Antibody Fv design against a Streptococcaceae ubiquitinyl hydrolase 1

The target is ubiquitinyl hydrolase 1 from Streptococcaceae, possibly just one domain of the protein.

Target sequence: MEERFTDLCTAHKLANIFEYEPKTVQNYISQMRRDPEYGKYVVGPRRHTMVSYAGFYDYWISKGEKQREML

The site is mostly helical. It includes a stretch from target K13 to E21 that ends in a loop, and a helix running from Y53 to R68, with Y28 and Y41 nearby. The binder is an antibody Fv, numbered sequentially along each chain.

Starting design: VH: QVQLQQSGAELAKPGASVNLSCKASGYSFTSHSIHWVKQRPGQGLEWIGYINPKTGYISYNQQFKDKATLTADKSSSTAYMQLSRLTYEDSSVYYCARLTINKQYPTFAISVWGTGTTVTVSS VL: DVLMTQIPLSLPVSLGDQASISCRSSQNFPLFKRFNYVEWYLQKPGQSPKLLIYKTSILYSGVPDRFSGSGSGTDFTLKISRVEAEDLGVYYCFQNLFFLLTFGSGTKLEIK

Co-folded model of the target and the binder:
Amino acid sequence: MEERFTDLCTAHKLANIFEYEPKTVQNYISQMRRDPEYGKYVVGPRRHTMVSYAGFYDYWISKGEKQREML
Amino acid sequence: QVQLQQSGAELAKPGASVNLSCKASGYSFTSHSIHWVKQRPGQGLEWIGYINPKTGYISYNQQFKDKATLTADKSSSTAYMQLSRLTYEDSSVYYCARLTINKQYPTFAISVWGTGTTVTVSS
Amino acid sequence: DVLMTQIPLSLPVSLGDQASISCRSSQNFPLFKRFNYVEWYLQKPGQSPKLLIYKTSILYSGVPDRFSGSGSGTDFTLKISRVEAEDLGVYYCFQNLFFLLTFGSGTKLEIK
Repeated sequence: MEERFTDLCTAHKLANIFEYEPKTVQNYISQMRRDPEYGKYVVGPRRHTMVSYAGFYDYWISKGEKQREML
Repeated sequence: QVQLQQSGAELAKPGASVNLSCKASGYSFTSHSIHWVKQRPGQGLEWIGYINPKTGYISYNQQFKDKATLTADKSSSTAYMQLSRLTYEDSSVYYCARLTINKQYPTFAISVWGTGTTVTVSS
Repeated sequence: DVLMTQIPLSLPVSLGDQASISCRSSQNFPLFKRFNYVEWYLQKPGQSPKLLIYKTSILYSGVPDRFSGSGSGTDFTLKISRVEAEDLGVYYCFQNLFFLLTFGSGTKLEIK
């Protein structure tokens, strides 16, 4: 928690913005937390997790690109 | 065809409230967020906020949080914006707009705009 | 506090000219490694805005191929290879950055 983000949001807010089910967003956040590049965007313990919007958005784009490459 | 039909022009006095409507057709109303935008002559477009009609989640531009109240009625496929404590600065055209999120090809776009409602605040 | 600055504010042209409109976002998030996307809208007099370009460079359905979009980071450009009368109006760039939907200041494309 050394880096400070001005764009932190909850999983609930992300689910509404991206029009996902909350479970889908929580799965993205879990993957981000474990990712060497994206883990820094996920802050706080599981029950009080906050995520940088810019981090989540960039991760979301990256997953979409990987899906298209595999197809 | 996807359409957002907005209610007719409103003439109101300072201090009053108006309720603007935005009726969606041609798609599943709960599948997309409805955004509201203000346009004053010569000032361009200002984002007011949005509502997710599936969940009722609302987010406001901070500048409008004490001015606008957003609601949605799933049964009539209609989004509403109430403007309160009207002043002459609130005289504008107000648009509703549908944001489309493509989850397969990640992108955001406002693909459909409403017809616009002119609000005139006059003594 | 994101601003989208458009240049020029007014662009007088003759029909058949090439037109170029610039859009710059005041936000620079160095952690954004993929793409900052911009949309372009045209508002003709007395009409609602209409989507021209999304994802920076992709033409929306029915938009003529004389329109093109480009850019990355904070700097984006819309070009019209040959201006026609139906292209006149106000062009807005748009960015959905960080829960804040932001429109550019607008560029009026008008006849000299």

All structures and binding effects here are model predictions, and experiments could show something different. Each mutant is made from the running best and compared with it.

The first mutant combines heavy H32R and light L31R. The histidine only grazes target E19, and the leucine lies loosely beside target E3, F5 and Y41. Predicted affinity is essentially unchanged, and neither replacement is kept. The arginines stay just as peripheral, probably too loosely placed to benefit from the nearby glutamates.

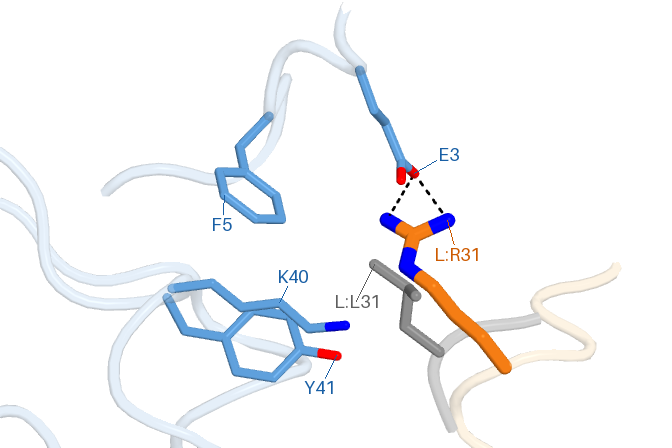
Light L31R beside target E3, F5 and Y41, with the old side chain gray, the new one orange and target residues blue. The close-ups each come from a single predicted structure, whose polar contacts are dashed; a bond that most other predictions lack is treated as absent in the text.

Light R34V and F99L are tried together. R34 forms a salt bridge with target E65, hydrogen-bonds through its backbone to D58 and rests against D58, I61 and S62, while F99 covers target C9, K13, I17 and Y53. The modelled interaction holds steady, and the starting design remains the running best. Valine trades the arginine's contacts for target Y57, and leucine keeps all of the ring's partners except C9. Neither original side chain appears essential.

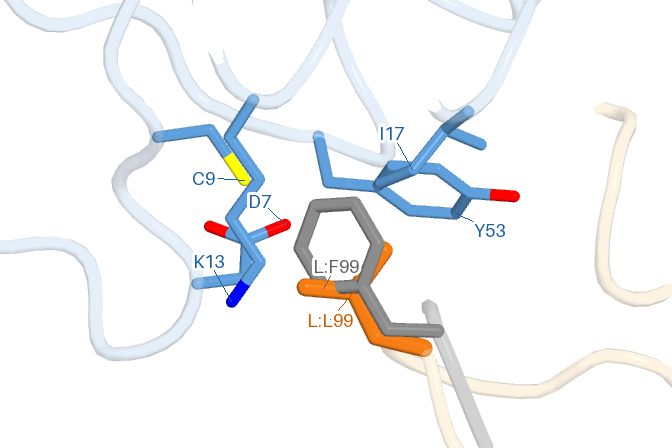
Light F99L with target C9, K13, I17 and Y53.

Light R34H revisits the arginine bridging to target E65, this time with heavy T107S, where threonine skims target W60. The pair is expected to enhance affinity and joins the running best. Histidine retains the backbone bond and the packing on target D58, I61 and S62 without the salt bridge, and serine brushes W60 and I61. The exposed charge pair may be worth little, though the gain cannot be assigned to either replacement.

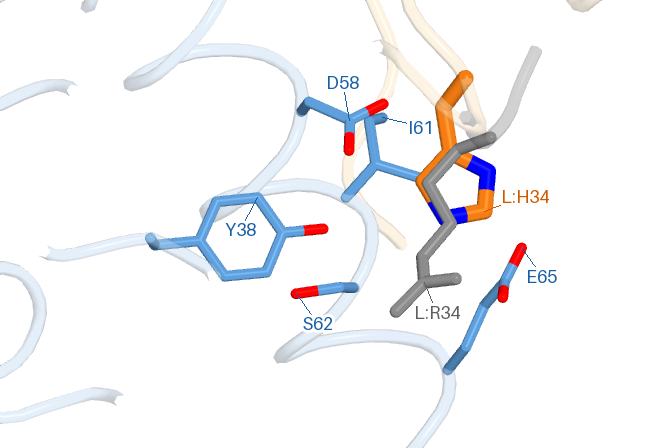
Light R34H with target D58, I61, S62 and E65.

Heavy S31G and Y57L alter a serine just within reach of target E19 and a tyrosine lying against target H12 and N16. Predicted affinity falls sharply, and the mutant is discarded. It has no reliable modelled pose, so its contacts cannot be read. Losing the aromatic surface could matter, as could glycine loosening CDR-H1.

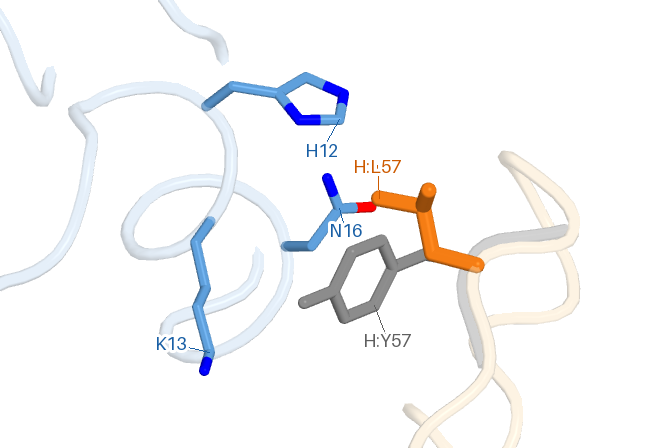
Heavy Y57L, laid onto the earlier design's pose, with target H12, K13 and N16.

Heavy T55N replaces a CDR-H2 threonine that hydrogen-bonds to target N16. This is expected to hurt, so threonine stays. Asparagine also bonds to N16, and light H34 and Y37 gain hydrogen bonds to target E65, which leaves the loss unexplained by contacts. Threonine's compact, branched shape may suit the loop better.

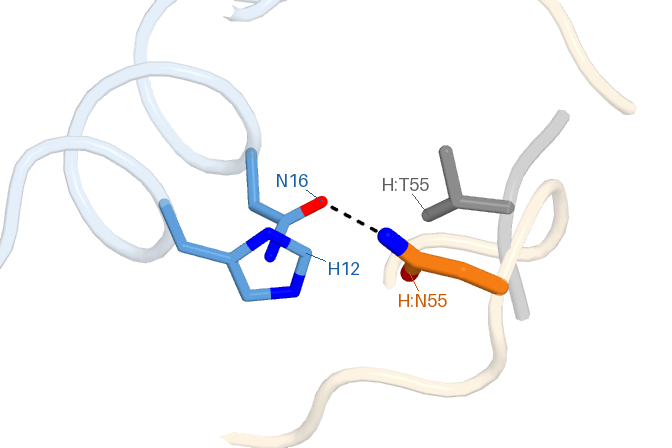
Heavy T55N with target H12 and N16.

Heavy F108I changes a CDR-H3 ring nestled against target F18, Y57 and W60. It is expected to make little difference and is not adopted. Isoleucine reaches the same aromatic residues, suggesting that a branched hydrocarbon can stand in for the ring.

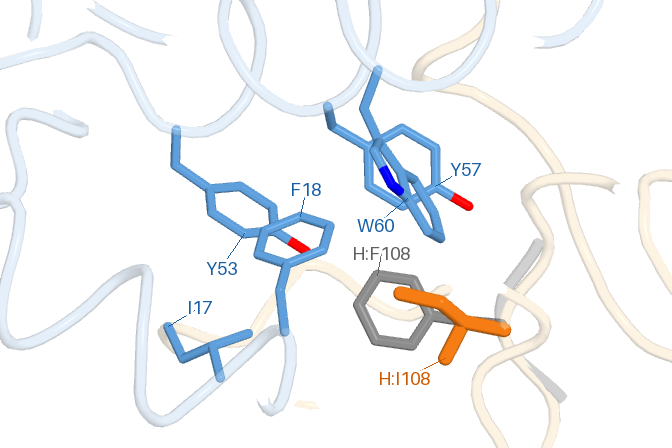
Heavy F108I with target F18, Y57 and W60.

Heavy F108S puts a small polar residue in place of that ring on target F18, Y57 and W60. The modelled interaction gets weaker, and phenylalanine is retained. Serine loses F18 and hardly reaches the other two. Taken with the isoleucine result, this suggests the patch needs nonpolar bulk.

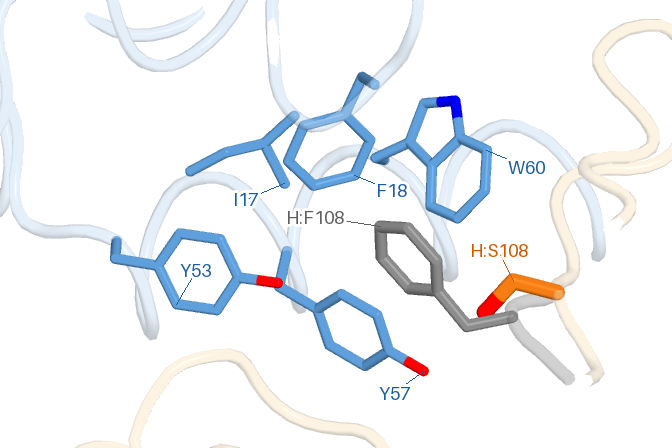
Heavy F108S with target F18, Y57 and W60.

The next mutant has heavy Y57T and light F32W. The tyrosine contacts target H12 and N16, and the phenylalanine sits on target Y41, A54, G55 and D58. Together they are predicted to impair binding, and both are dropped. Threonine hydrogen-bonds to N16 but leaves H12, while tryptophan hydrogen-bonds to Y41 but leaves G55. The new bonds may not repay the lost packing, and either replacement could be responsible.

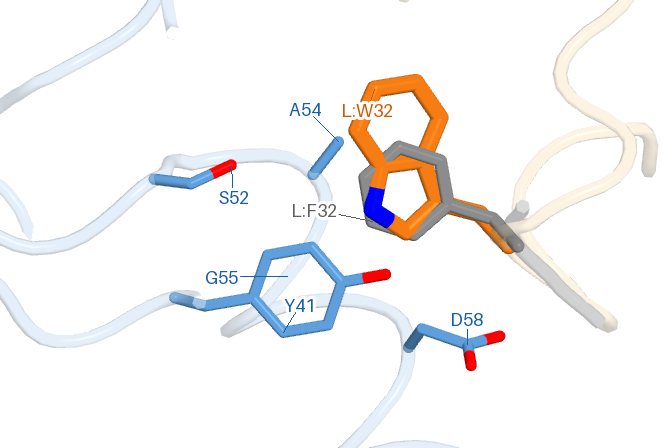
Light F32W with target Y41, A54, G55 and D58.

Heavy K103N and Y105D both lie in CDR-H3. The lysine runs along target E19 and Y20 and hydrogen-bonds to the E19 backbone, and the tyrosine leans on target R68. Predicted affinity falls, so the running best stands. Asparagine instead bonds to target Y28 and touches W60 and G64, and aspartate scarcely meets R68. Heavy H32 picks up E19, but heavy N52 loses its bond to the target N16 backbone. Giving up the lysine's hold on the target loop is a plausible, unisolated cause.

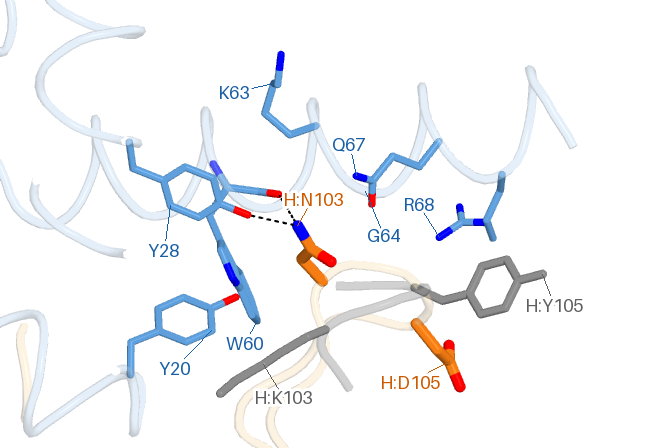
Heavy K103N and Y105D, with the old binder laid onto the new pose, near target Y20, Y28, W60 and R68.

Heavy N52W and Y105E replace the asparagine bonded to the target N16 backbone and the tyrosine on target R68. Predicted affinity stays about level, and neither is carried forward. Tryptophan lies across target N16 and E19, perhaps making up for the lost bond with packing. Glutamate makes only glancing contact with R68 and forms no salt bridge.

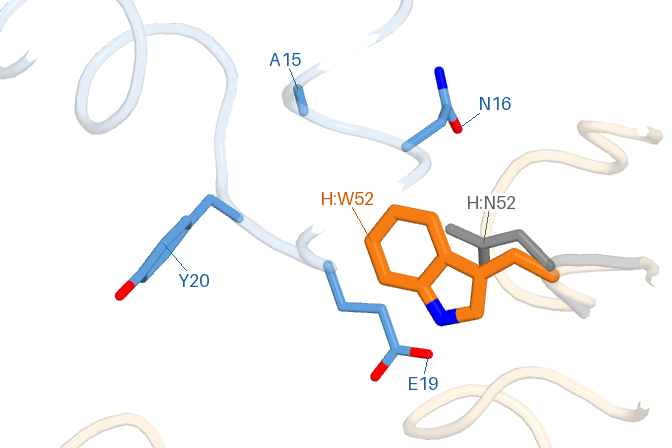
Heavy N52W with target N16, E19 and Y20.

Light Y37F removes the hydroxyl from a tyrosine loosely adjoining target Y57, I61 and E65. The modelled interaction is much the same, and tyrosine stays. Phenylalanine settles more closely on Y57 and I61, and light H34 gains a hydrogen bond to E65. The hydroxyl seems dispensable.

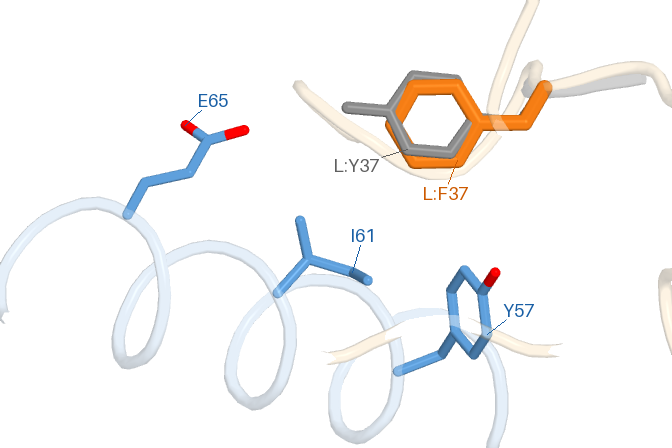
Light Y37F with target Y57, I61 and E65.

Heavy Y105W and light H34Y enlarge the rings that sit, respectively, on target R68 and on target D58, I61 and S62. They are expected neither to help nor to hurt, and are left out. Tryptophan extends to target Q67 and L71, tyrosine adds E65, and light K55 forms a salt bridge with E65. These extra contacts may be too exposed to contribute much.

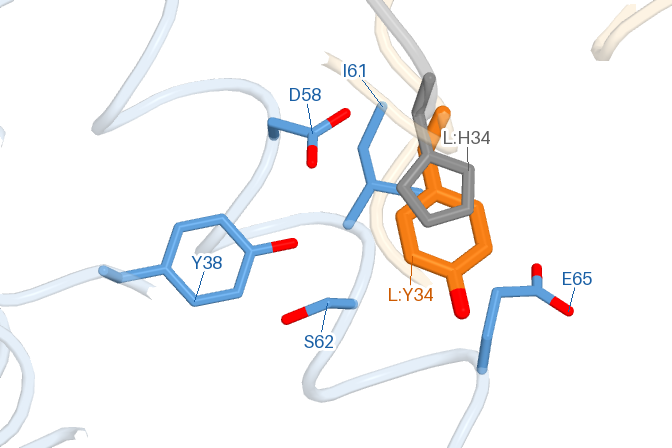
Light H34Y with target D58, I61, S62 and E65.

Heavy T55Y returns to the threonine bonded to target N16. It is expected to reduce affinity and is set aside. Tyrosine loses the hydrogen bond and only brushes target N16 and P22. Since asparagine keeps the bond and also fares worse, the position probably depends on threonine's shape as well as its hydroxyl.

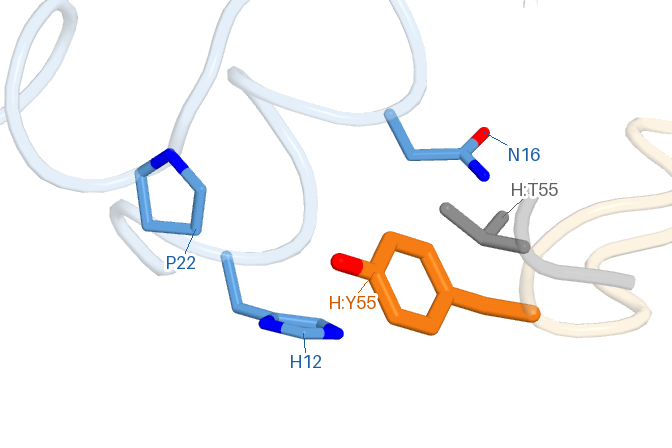
Heavy T55Y with target H12, N16 and P22.

Heavy P106F and light F98L change the CDR3 loop of each chain. The proline contacts target W60, I61 and G64, and the phenylalanine contacts target D7 and Y53. Predicted affinity rises greatly, and this mutant becomes the running best. Heavy F106 spreads across target Y28, W60, K63, G64 and Q67, while heavy Y105 leaves R68. Light L98 fits against target Y53, A54 and Y57 and makes a backbone hydrogen bond to Y53, and the light N96 backbone bonds to target Y57. A closer fit along the helix is the likely reason, but the two replacements cannot be credited separately.

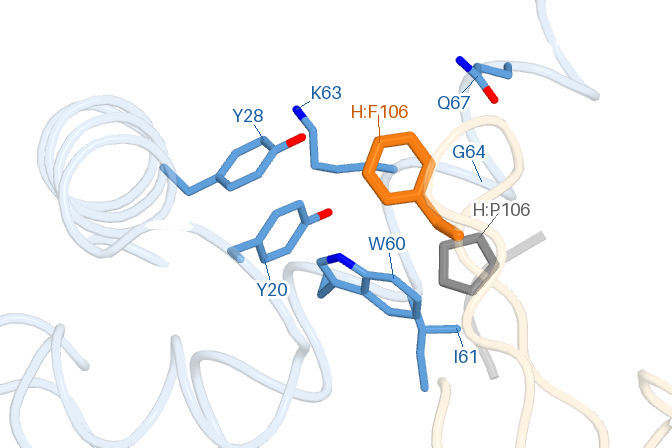
Heavy P106F with target Y28, W60, K63, G64 and Q67.

Light L97N replaces a CDR-L3 leucine in faint contact with target Y57. It is predicted to improve binding and is carried forward. Asparagine rests on Y57 and hydrogen-bonds through its backbone to target Y53, which light F35 now also touches. Some contacts disappear, including the light N96 bond to Y57 and light F99's packing on target I17. Because the new bond uses the backbone, the benefit may come from a reseated loop.

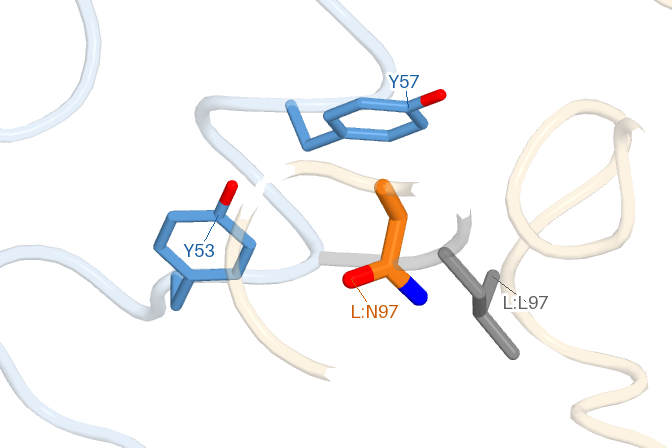
Light L97N with target Y53 and Y57.

This mutant is the overall best, carrying heavy P106F and T107S and light R34H, L97N and F98L. Its predicted affinity is far above that of the starting design, and its interface is modelled with confidence.

Final design: VH: QVQLQQSGAELAKPGASVNLSCKASGYSFTSHSIHWVKQRPGQGLEWIGYINPKTGYISYNQQFKDKATLTADKSSSTAYMQLSRLTYEDSSVYYCARLTINKQYFSFAISVWGTGTTVTVSS VL: DVLMTQIPLSLPVSLGDQASISCRSSQNFPLFKHFNYVEWYLQKPGQSPKLLIYKTSILYSGVPDRFSGSGSGTDFTLKISRVEAEDLGVYYCFQNNLFLLTFGSGTKLEIK

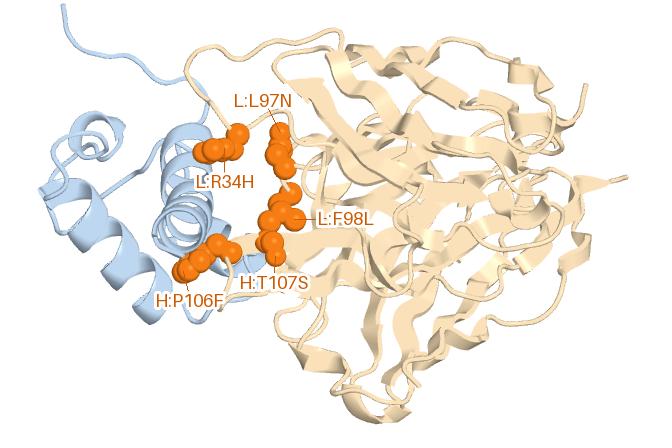
The final complex, with the target pale blue, the binder pale orange and side chains that differ from the start shown as orange spheres.

The predictions favor close nonpolar packing on the target's aromatic surface. In the final design heavy F106 covers target W60, K63 and G64, heavy I101 covers F18 and W60, and light L98 sits on I17 and F18. Heavy 108 needs a sizeable hydrophobic side chain, phenylalanine or isoleucine, facing target Y57. Asparagine is favored over leucine at light 97 beside target Y53 and Y57, and histidine is a reasonable choice at light 34 against I61.

Along the target's N16 to E21 stretch, the predictions favor threonine at heavy 55 and, less certainly, tyrosine at heavy 57 and lysine at heavy 103. Heavy S33 and K54 supply polar contacts to target E19 and E21, though neither is tested. The replacements to avoid are serine at heavy 108 and asparagine or tyrosine at heavy 55. Mutants that add charge at the rim or enlarge the rings near target E65 and R68 show no predicted gain.